# Editing a minibinder against an anti-sigma factor antagonist

The surface that this binder covers is mostly helical, a patch of nonpolar side chains with polar and charged ones alongside. It belongs to an anti-sigma factor antagonist from Bacteroidota, and the binder is a miniprotein of 82 residues.

Target sequence: MAFEIRKNDKYTLVKVNTDRLDTNNAPELKSELVVINNNGEKNIVLDLSSVTYCDSSGLRSVLVANRLCEDAIGTFILCGLQPDVENLVKISMLHTVLLITDTVEEAEELLEKKENL

Starting binder sequence: GVEEEEEEESAEDELREILEGLIDFIFDILRDASEEEIEKRYKEILKRLEKLIKKEKGSEQLEKILKYLKYLYKKYKKKKKQ

Computed backbone of the complex, before any changes:
Amino acid sequence: MAFEIRKNDKYTLVKVNTDRLDTNNAPELKSELVVINNNGEKNIVLDLSSVTYCDSSGLRSVLVANRLCEDAIGTFILCGLQPDVENLVKISMLHTVLLITDTVEEAEELLEKKENL
Amino acid sequence: GVEEEEEEESAEDELREILEGLIDFIFDILRDASEEEIEKRYKEILKRLEKLIKKEKGSEQLEKILKYLKYLYKKYKKKKKQ
């Protein structure tokens, strides 16, 4: 329930259903991401649209997701950032290494473009 | 060309580690960590970032990150001088 995980033929959607991504649940998110990657899933969309608060543990888990996808020669997309979390991403300069979209639908469009190339 | 490809992957990993350090630095300041802890982390990040900038000559993005790191540290030091 803290994380909704939905797989289709193009990517795996991971949605954080809690309003916080912090030290209390970031280790669990990291564990889920490792399992997804070990199952051969190389494209991950992380949806933070319900998250209003994120700390350093949460931001680190996002970087883990990005690294896992990059190592698998796949794509990681972060989407749905609320203003406070978006600010943390920007002040931490994470936007310089992450693909970020407003919505899951935009992330799907970006993935389809990459897949067709 | 293989050496260049390996350096690019290493450069991306190094940048990711620098950004992890920057996250920790920002949160150390927010939690009011000791001046010694904050200065040590600043110097570690600075050293790694300057080394990466030498490897990735002409990177405007890395230069922006360096300028920002120095700005954050300067701002922090100003606040500690009451």

Every structure and outcome here is computed, and none comes from an experiment.

Helix 1 of the binder lays L15, L19, L22, I23, I26 and F27 across a target surface that includes L59, L88, I91, S92, M93, L94 and V97. Binder E20 and D24 form salt bridges with target R60, and binder R16 pairs with target E70. From helix 3, binder Q61 rests on target T96, and binder Y68 on target I91 and M93.

Each step makes one edit to the best design so far, and only an edit predicted to improve binding is carried forward.

## Step 1: L22I

L22I makes predicted binding essentially no different. Leucine at this helix 1 position lies against target S92 and M93, whereas isoleucine, which branches closer to the backbone, keeps only S92. Binder Y68 also loses its hydrogen bond to the backbone of target I91. These losses seem to cost little, and leucine stays.

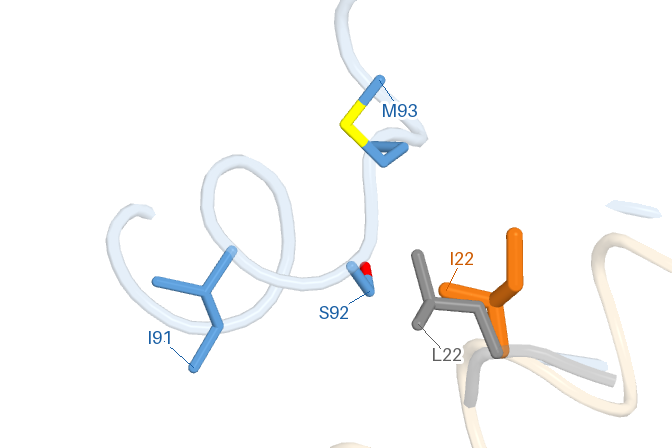
Binder edit L22I beside target I91, S92 and M93, with the old side chain in gray, the new one in orange and the target residues in blue. Only one of the repeated predictions is pictured each time, with dashes for its possible hydrogen bonds; the text follows the consensus of the predictions, so the two can differ.

## Step 2: I65R

With I65R, the variant is expected to roughly match the best design so far. Isoleucine on helix 3 only grazes target M93 and T96. The longer arginine lies against M93 and hydrogen-bonds to T96, but the cost of confining a flexible, charged side chain may offset those contacts. The edit is set aside.

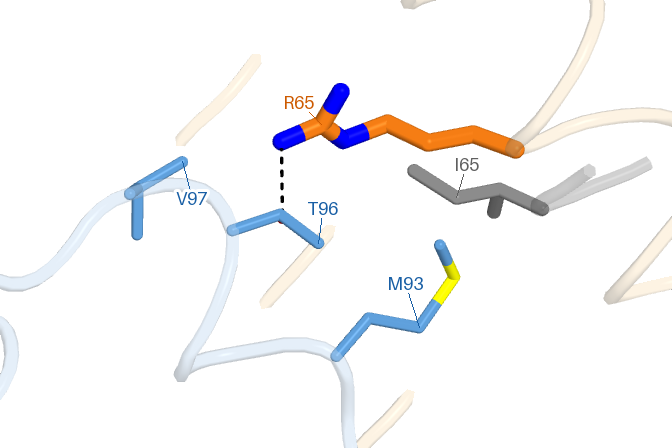
Binder edit I65R with target M93, T96 and V97.

## Step 3: L22E

Predicted affinity for the target after L22E is reduced. Leucine's packing against target S92 and M93 gives way to glancing contact with I91, S92 and M93. A carboxylate is costly to pull away from water, and none of these residues offers a positive charge in return, which probably explains the loss. Leucine is retained.

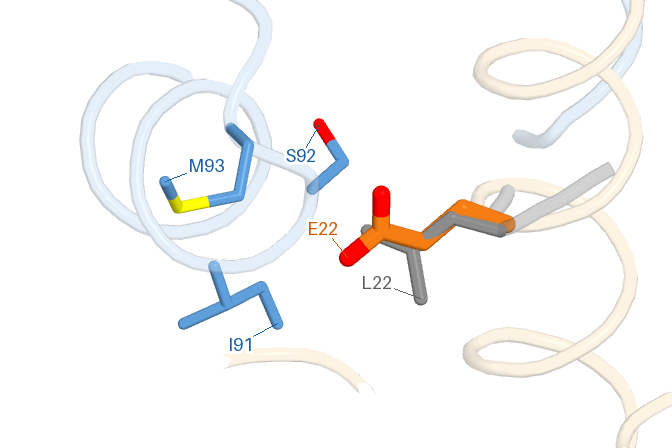
Binder edit L22E with target I91, S92 and M93.

## Step 4: F27M

F27M makes modelled binding weaker. The phenylalanine on helix 1 sits against target D55, S56 and L88, but the methionine variant cannot be placed reliably, so its contacts are unknown. Since methionine is also nonpolar, the ring's size or rigid shape may matter here. F27 stays.

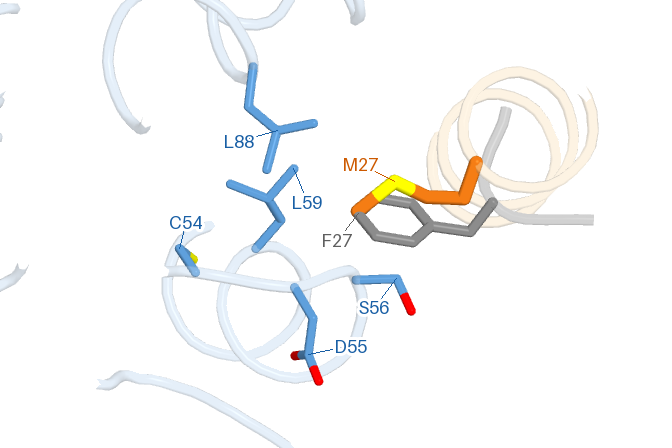
Binder edit F27M with target C54, D55, S56, L59 and L88.

## Step 5: F27H

If F27H goes ahead, the best design so far is predicted to remain the better binder. The calculation finds no dependable arrangement to replace phenylalanine's contacts with target D55, S56 and L88. Histidine is flat and aromatic but smaller and more polar, which suggests that a ring alone is not enough. The edit is dropped.

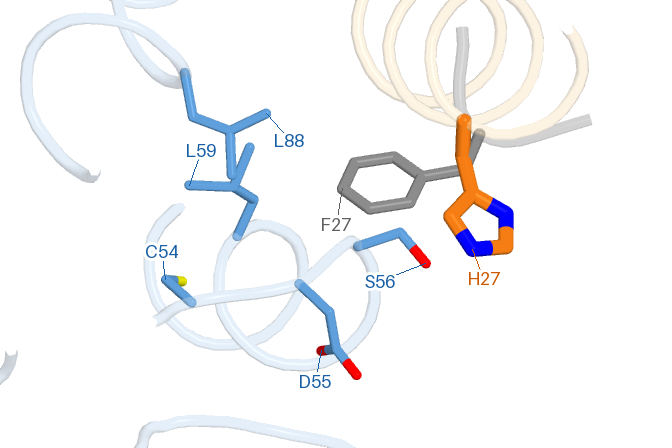
Binder edit F27H with target C54, D55, S56, L59 and L88.

## Step 6: S59D

Computed affinity after S59D is about the same. Binder position 59 lies in a loop, where neither serine nor aspartate keeps a consistent contact with the target. The added negative charge presumably has little to act on, and serine remains.

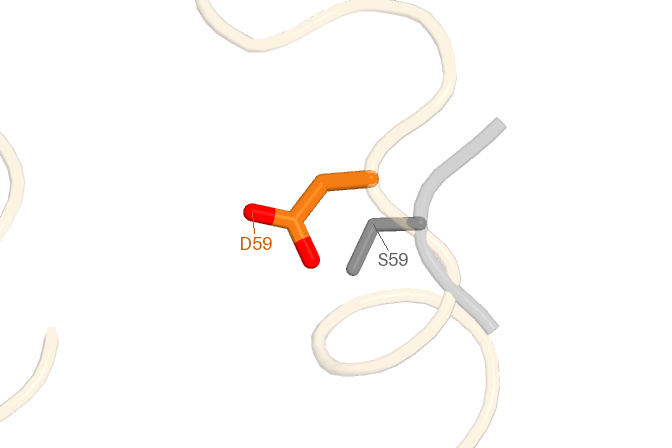
Binder edit S59D, with no target residue near enough to be drawn.

## Step 7: E12H

E12H makes no clear difference to predicted binding. Glutamate on helix 1 sits near target E70, another negative charge. Histidine replaces this pairing with a hydrogen bond to E70, and binder R16 gains a hydrogen bond to target N66. The contacts look more favorable, so they do not explain the level outcome. E12 stays.

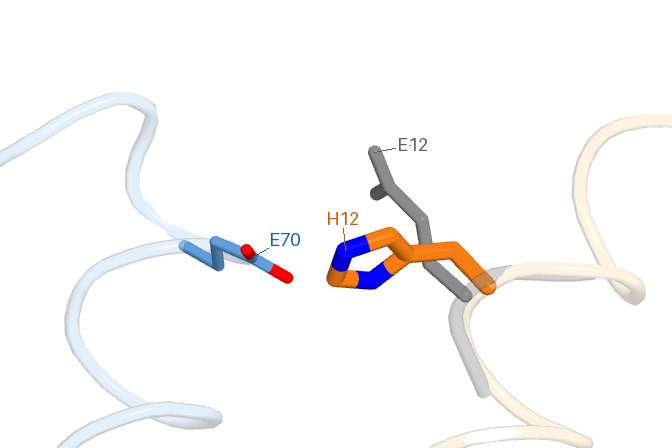
Binder edit E12H with target E70.

## Step 8: L15Q

A binder carrying L15Q is expected to be about equal to the best design so far. Glutamine preserves this helix 1 position's packing against target V97 and adds a hydrogen bond to target T96. Binder E12 and R16 settle against target E70 and L63 respectively, while binder D13 comes near the like charge of target E70. Gains and costs may cancel, and the edit is not kept.

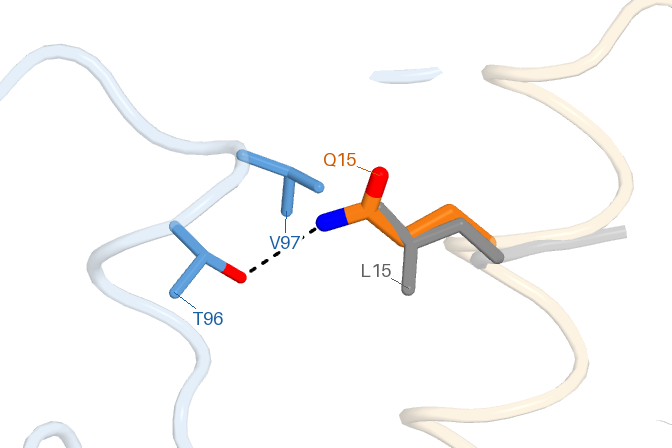
Binder edit L15Q with target T96 and V97.

## Step 9: I23E

Predicted affinity after I23E is greatly reduced. Isoleucine on helix 1 nestles against target S56, L59 and L94, and with glutamate there is no trustworthy bound arrangement. The likely cause is a charge forced against leucine side chains, which cannot replace the water it gives up. I23 is retained.

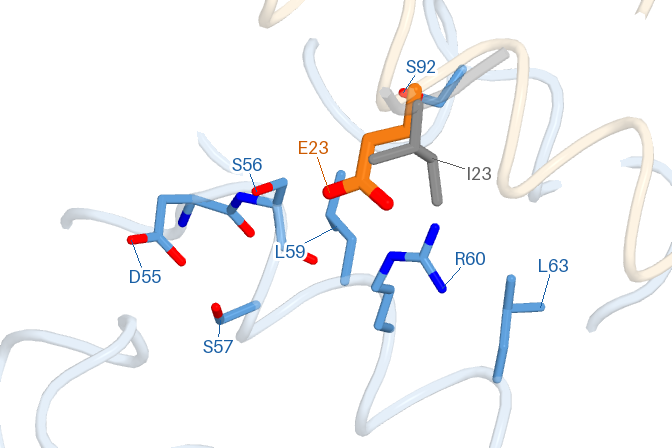
Binder edit I23E, with the variant laid onto the earlier design's pose, among target residues including S56, L59, R60 and L63.

## Step 10: L22M

L22M makes predicted binding stronger. Leucine presses against target S92 and M93, while methionine only brushes I91, S92 and M93, so the contacts do not account for the gain. One possibility is that an unbranched, flexible, nonpolar chain fits more easily than leucine or isoleucine while avoiding glutamate's charge. L22M is carried forward.

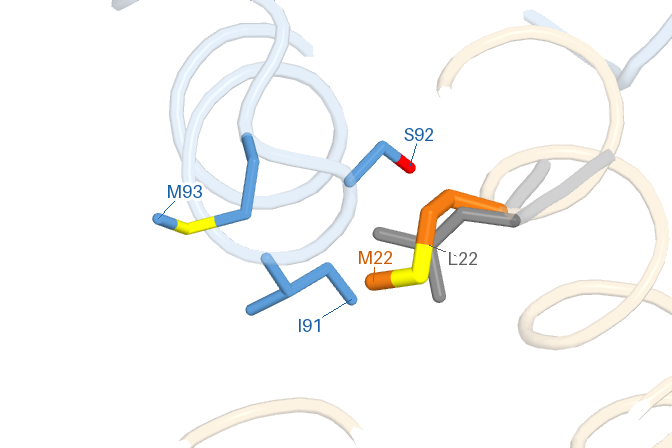
Binder edit L22M with target I91, S92 and M93.

## Step 11: F27N

If F27N is made, the best design so far is expected to be the better binder by a wide margin. Phenylalanine covers target D55, S56 and L88, whereas the placement of the asparagine variant is uncertain. Small and polar, asparagine has neither methionine's nonpolar character nor histidine's ring, which may be why its loss is larger than theirs. F27 stays.

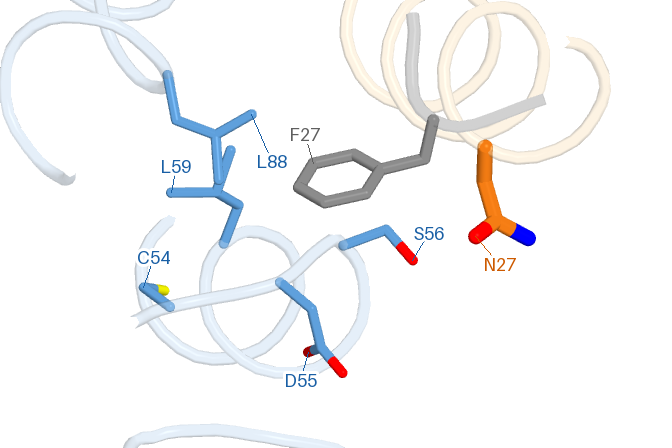
Binder edit F27N with target C54, D55, S56, L59 and L88.

## Step 12: E5A

Modelled affinity after E5A is practically unchanged. This position lies in a loop near the binder's N terminus, and neither glutamate nor alanine touches the target in a lasting way. The charge appears unimportant to the interface, and the edit is left behind.

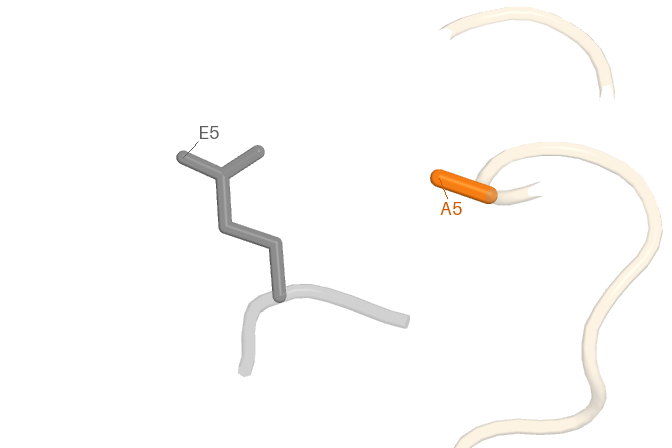
Binder edit E5A, with the old binder laid onto the new pose and no target residue close enough to show.

## Step 13: E20D

E20D makes computed binding weaker. Aspartate, shorter by a methylene group, keeps the salt bridge from helix 1 to target R60 and also packs against that residue. Elsewhere, binder R16 gains a salt bridge with target D71 but comes close to the positive charge of target R67. That repulsion may contribute, since the contacts at position 20 show no loss. E20 is kept.

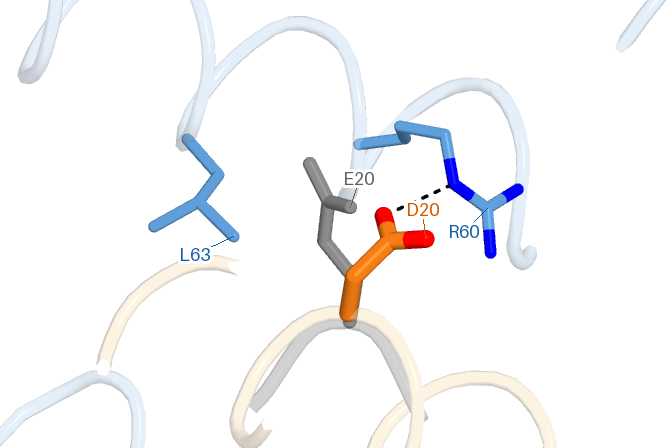
Binder edit E20D with target R60 and L63.

## Step 14: R16Y

With R16Y, the variant is predicted to outperform the best design so far. Arginine on helix 1 forms a salt bridge with target E70 but lies against target R67, which shares its charge. Tyrosine packs against target L63, R67 and E70 and hydrogen-bonds to N66 and E70. A neutral ring with a hydroxyl tip plausibly suits this mixed surface better.

Binder D13 also gains a salt bridge with target R67, and binder L19 reaches target L63, although binder Q61 loses its packing against target T96. R16Y is carried forward with L22M.

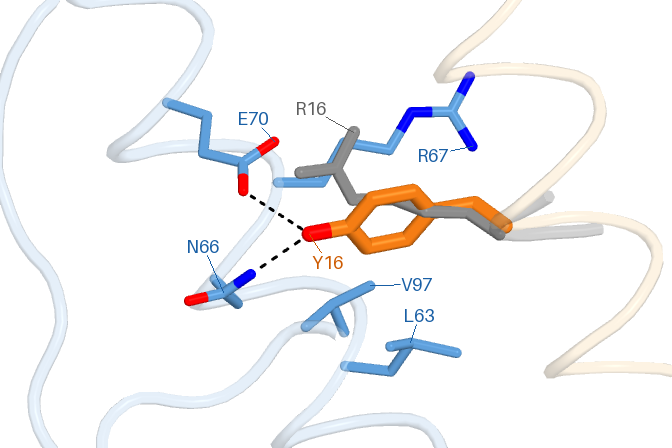
Binder edit R16Y with target L63, N66, R67, E70 and V97.

## Step 15: D13E

Expected affinity after D13E is much the same. Aspartate on helix 1 pairs with target R67, whereas the longer glutamate finds no stable partner on the target. Binder Q61 meanwhile returns to target T96. Either the salt bridge is worth little or the regained contact may make up for it. D13 stays.

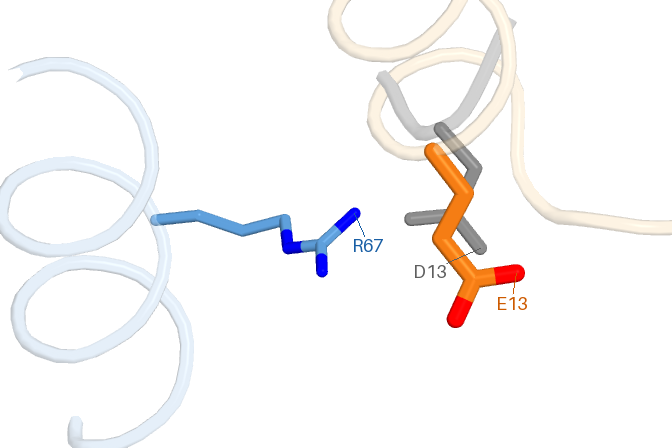
Binder edit D13E with target R67.

## Step 16: K64M

K64M makes modelled binding neither clearly stronger nor weaker. Lysine on helix 3 hardly reaches target M93, while methionine rests against M93 and T96. The extra packing brings no evident benefit, for reasons the contacts do not reveal, and lysine remains.

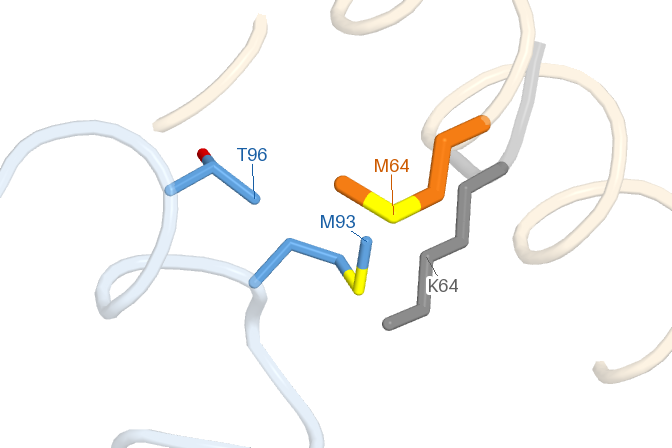
Binder edit K64M with target M93 and T96.

## Step 17: Y68Q

If Y68Q goes ahead, the best design so far is predicted to be outperformed as a binder. At this stage the tyrosine on helix 3 lies against target I91 and M93 but lacks its original hydrogen bond to the I91 backbone. Glutamine keeps the packing and restores that bond, and binder Q61 regains contact with target T96. The slimmer, more flexible side chain may reach the backbone more easily. Y68Q is carried forward.

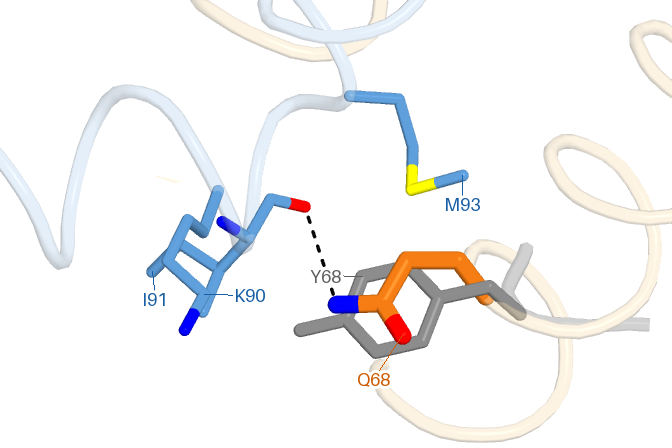
Binder edit Y68Q with target K90, I91 and M93.

## Step 18: E20D

Predicted affinity after E20D, now in a binder with Y16 and Q68, is about unchanged. Both glutamate and aspartate lie against target R60 and form a salt bridge with it. The same edit is unfavorable in step 13, perhaps because that binder still has R16 to bring near target R67, though this comparison does not isolate the cause. An edit's effect can depend on the rest of the sequence. E20 stays.

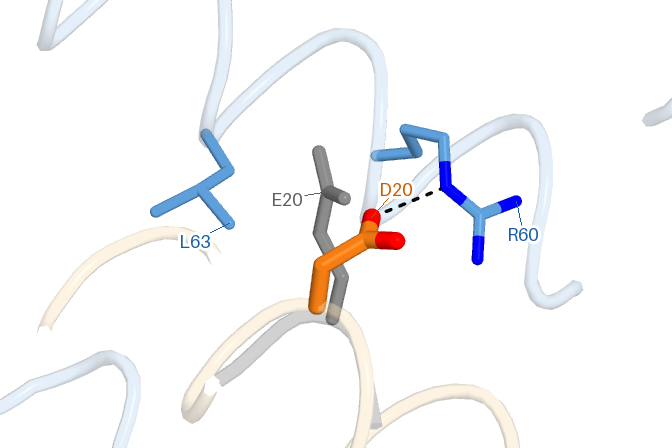
Binder edit E20D beside target R60 and L63.

## The resulting design

The best design overall comes from step 17 and combines L22M, R16Y and Y68Q. It is predicted to bind far better than the starting design, and its interface is modelled with confidence.

Final binder sequence: GVEEEEEEESAEDELYEILEGMIDFIFDILRDASEEEIEKRYKEILKRLEKLIKKEKGSEQLEKILKQLKYLYKKYKKKKKQ

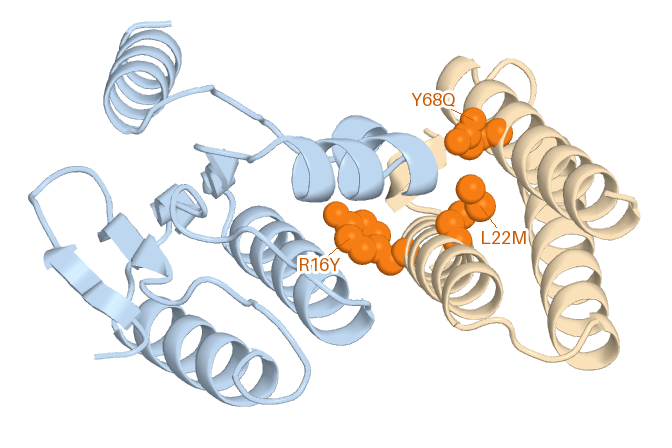
The whole final complex, with the target in pale blue, the binder in pale orange and the side chains that differ from the start as orange spheres.

## What this target wants from a binder

The predictions favor a nonpolar face on binder helix 1, with I23 against target S56, L59, R60 and L94, and a large hydrophobic ring, F27, against target D55, S56 and L88. Methionine, which rests on target S92 in the final model, is the preferred residue among those tried at binder position 22. Binder L19 and I26 extend this face, although no edit tests them.

Around that core, the predictions favor neutral side chains that both pack and form hydrogen bonds: tyrosine at binder position 16 for target L63, N66, R67 and E70, and glutamine at binder position 68 for target I91 and M93. Acidic binder residues meet the target's arginines, E20 and D24 at R60 and D13 at R67, though the last pairing appears dispensable.

The changes to avoid, according to the predictions, are a negative charge at binder position 22 or 23 and a smaller or more polar side chain at 27. Added contacts at binder positions 12, 15, 64 and 65 bring no clear computed gain, and neither do the charge changes at loop positions 5 and 59.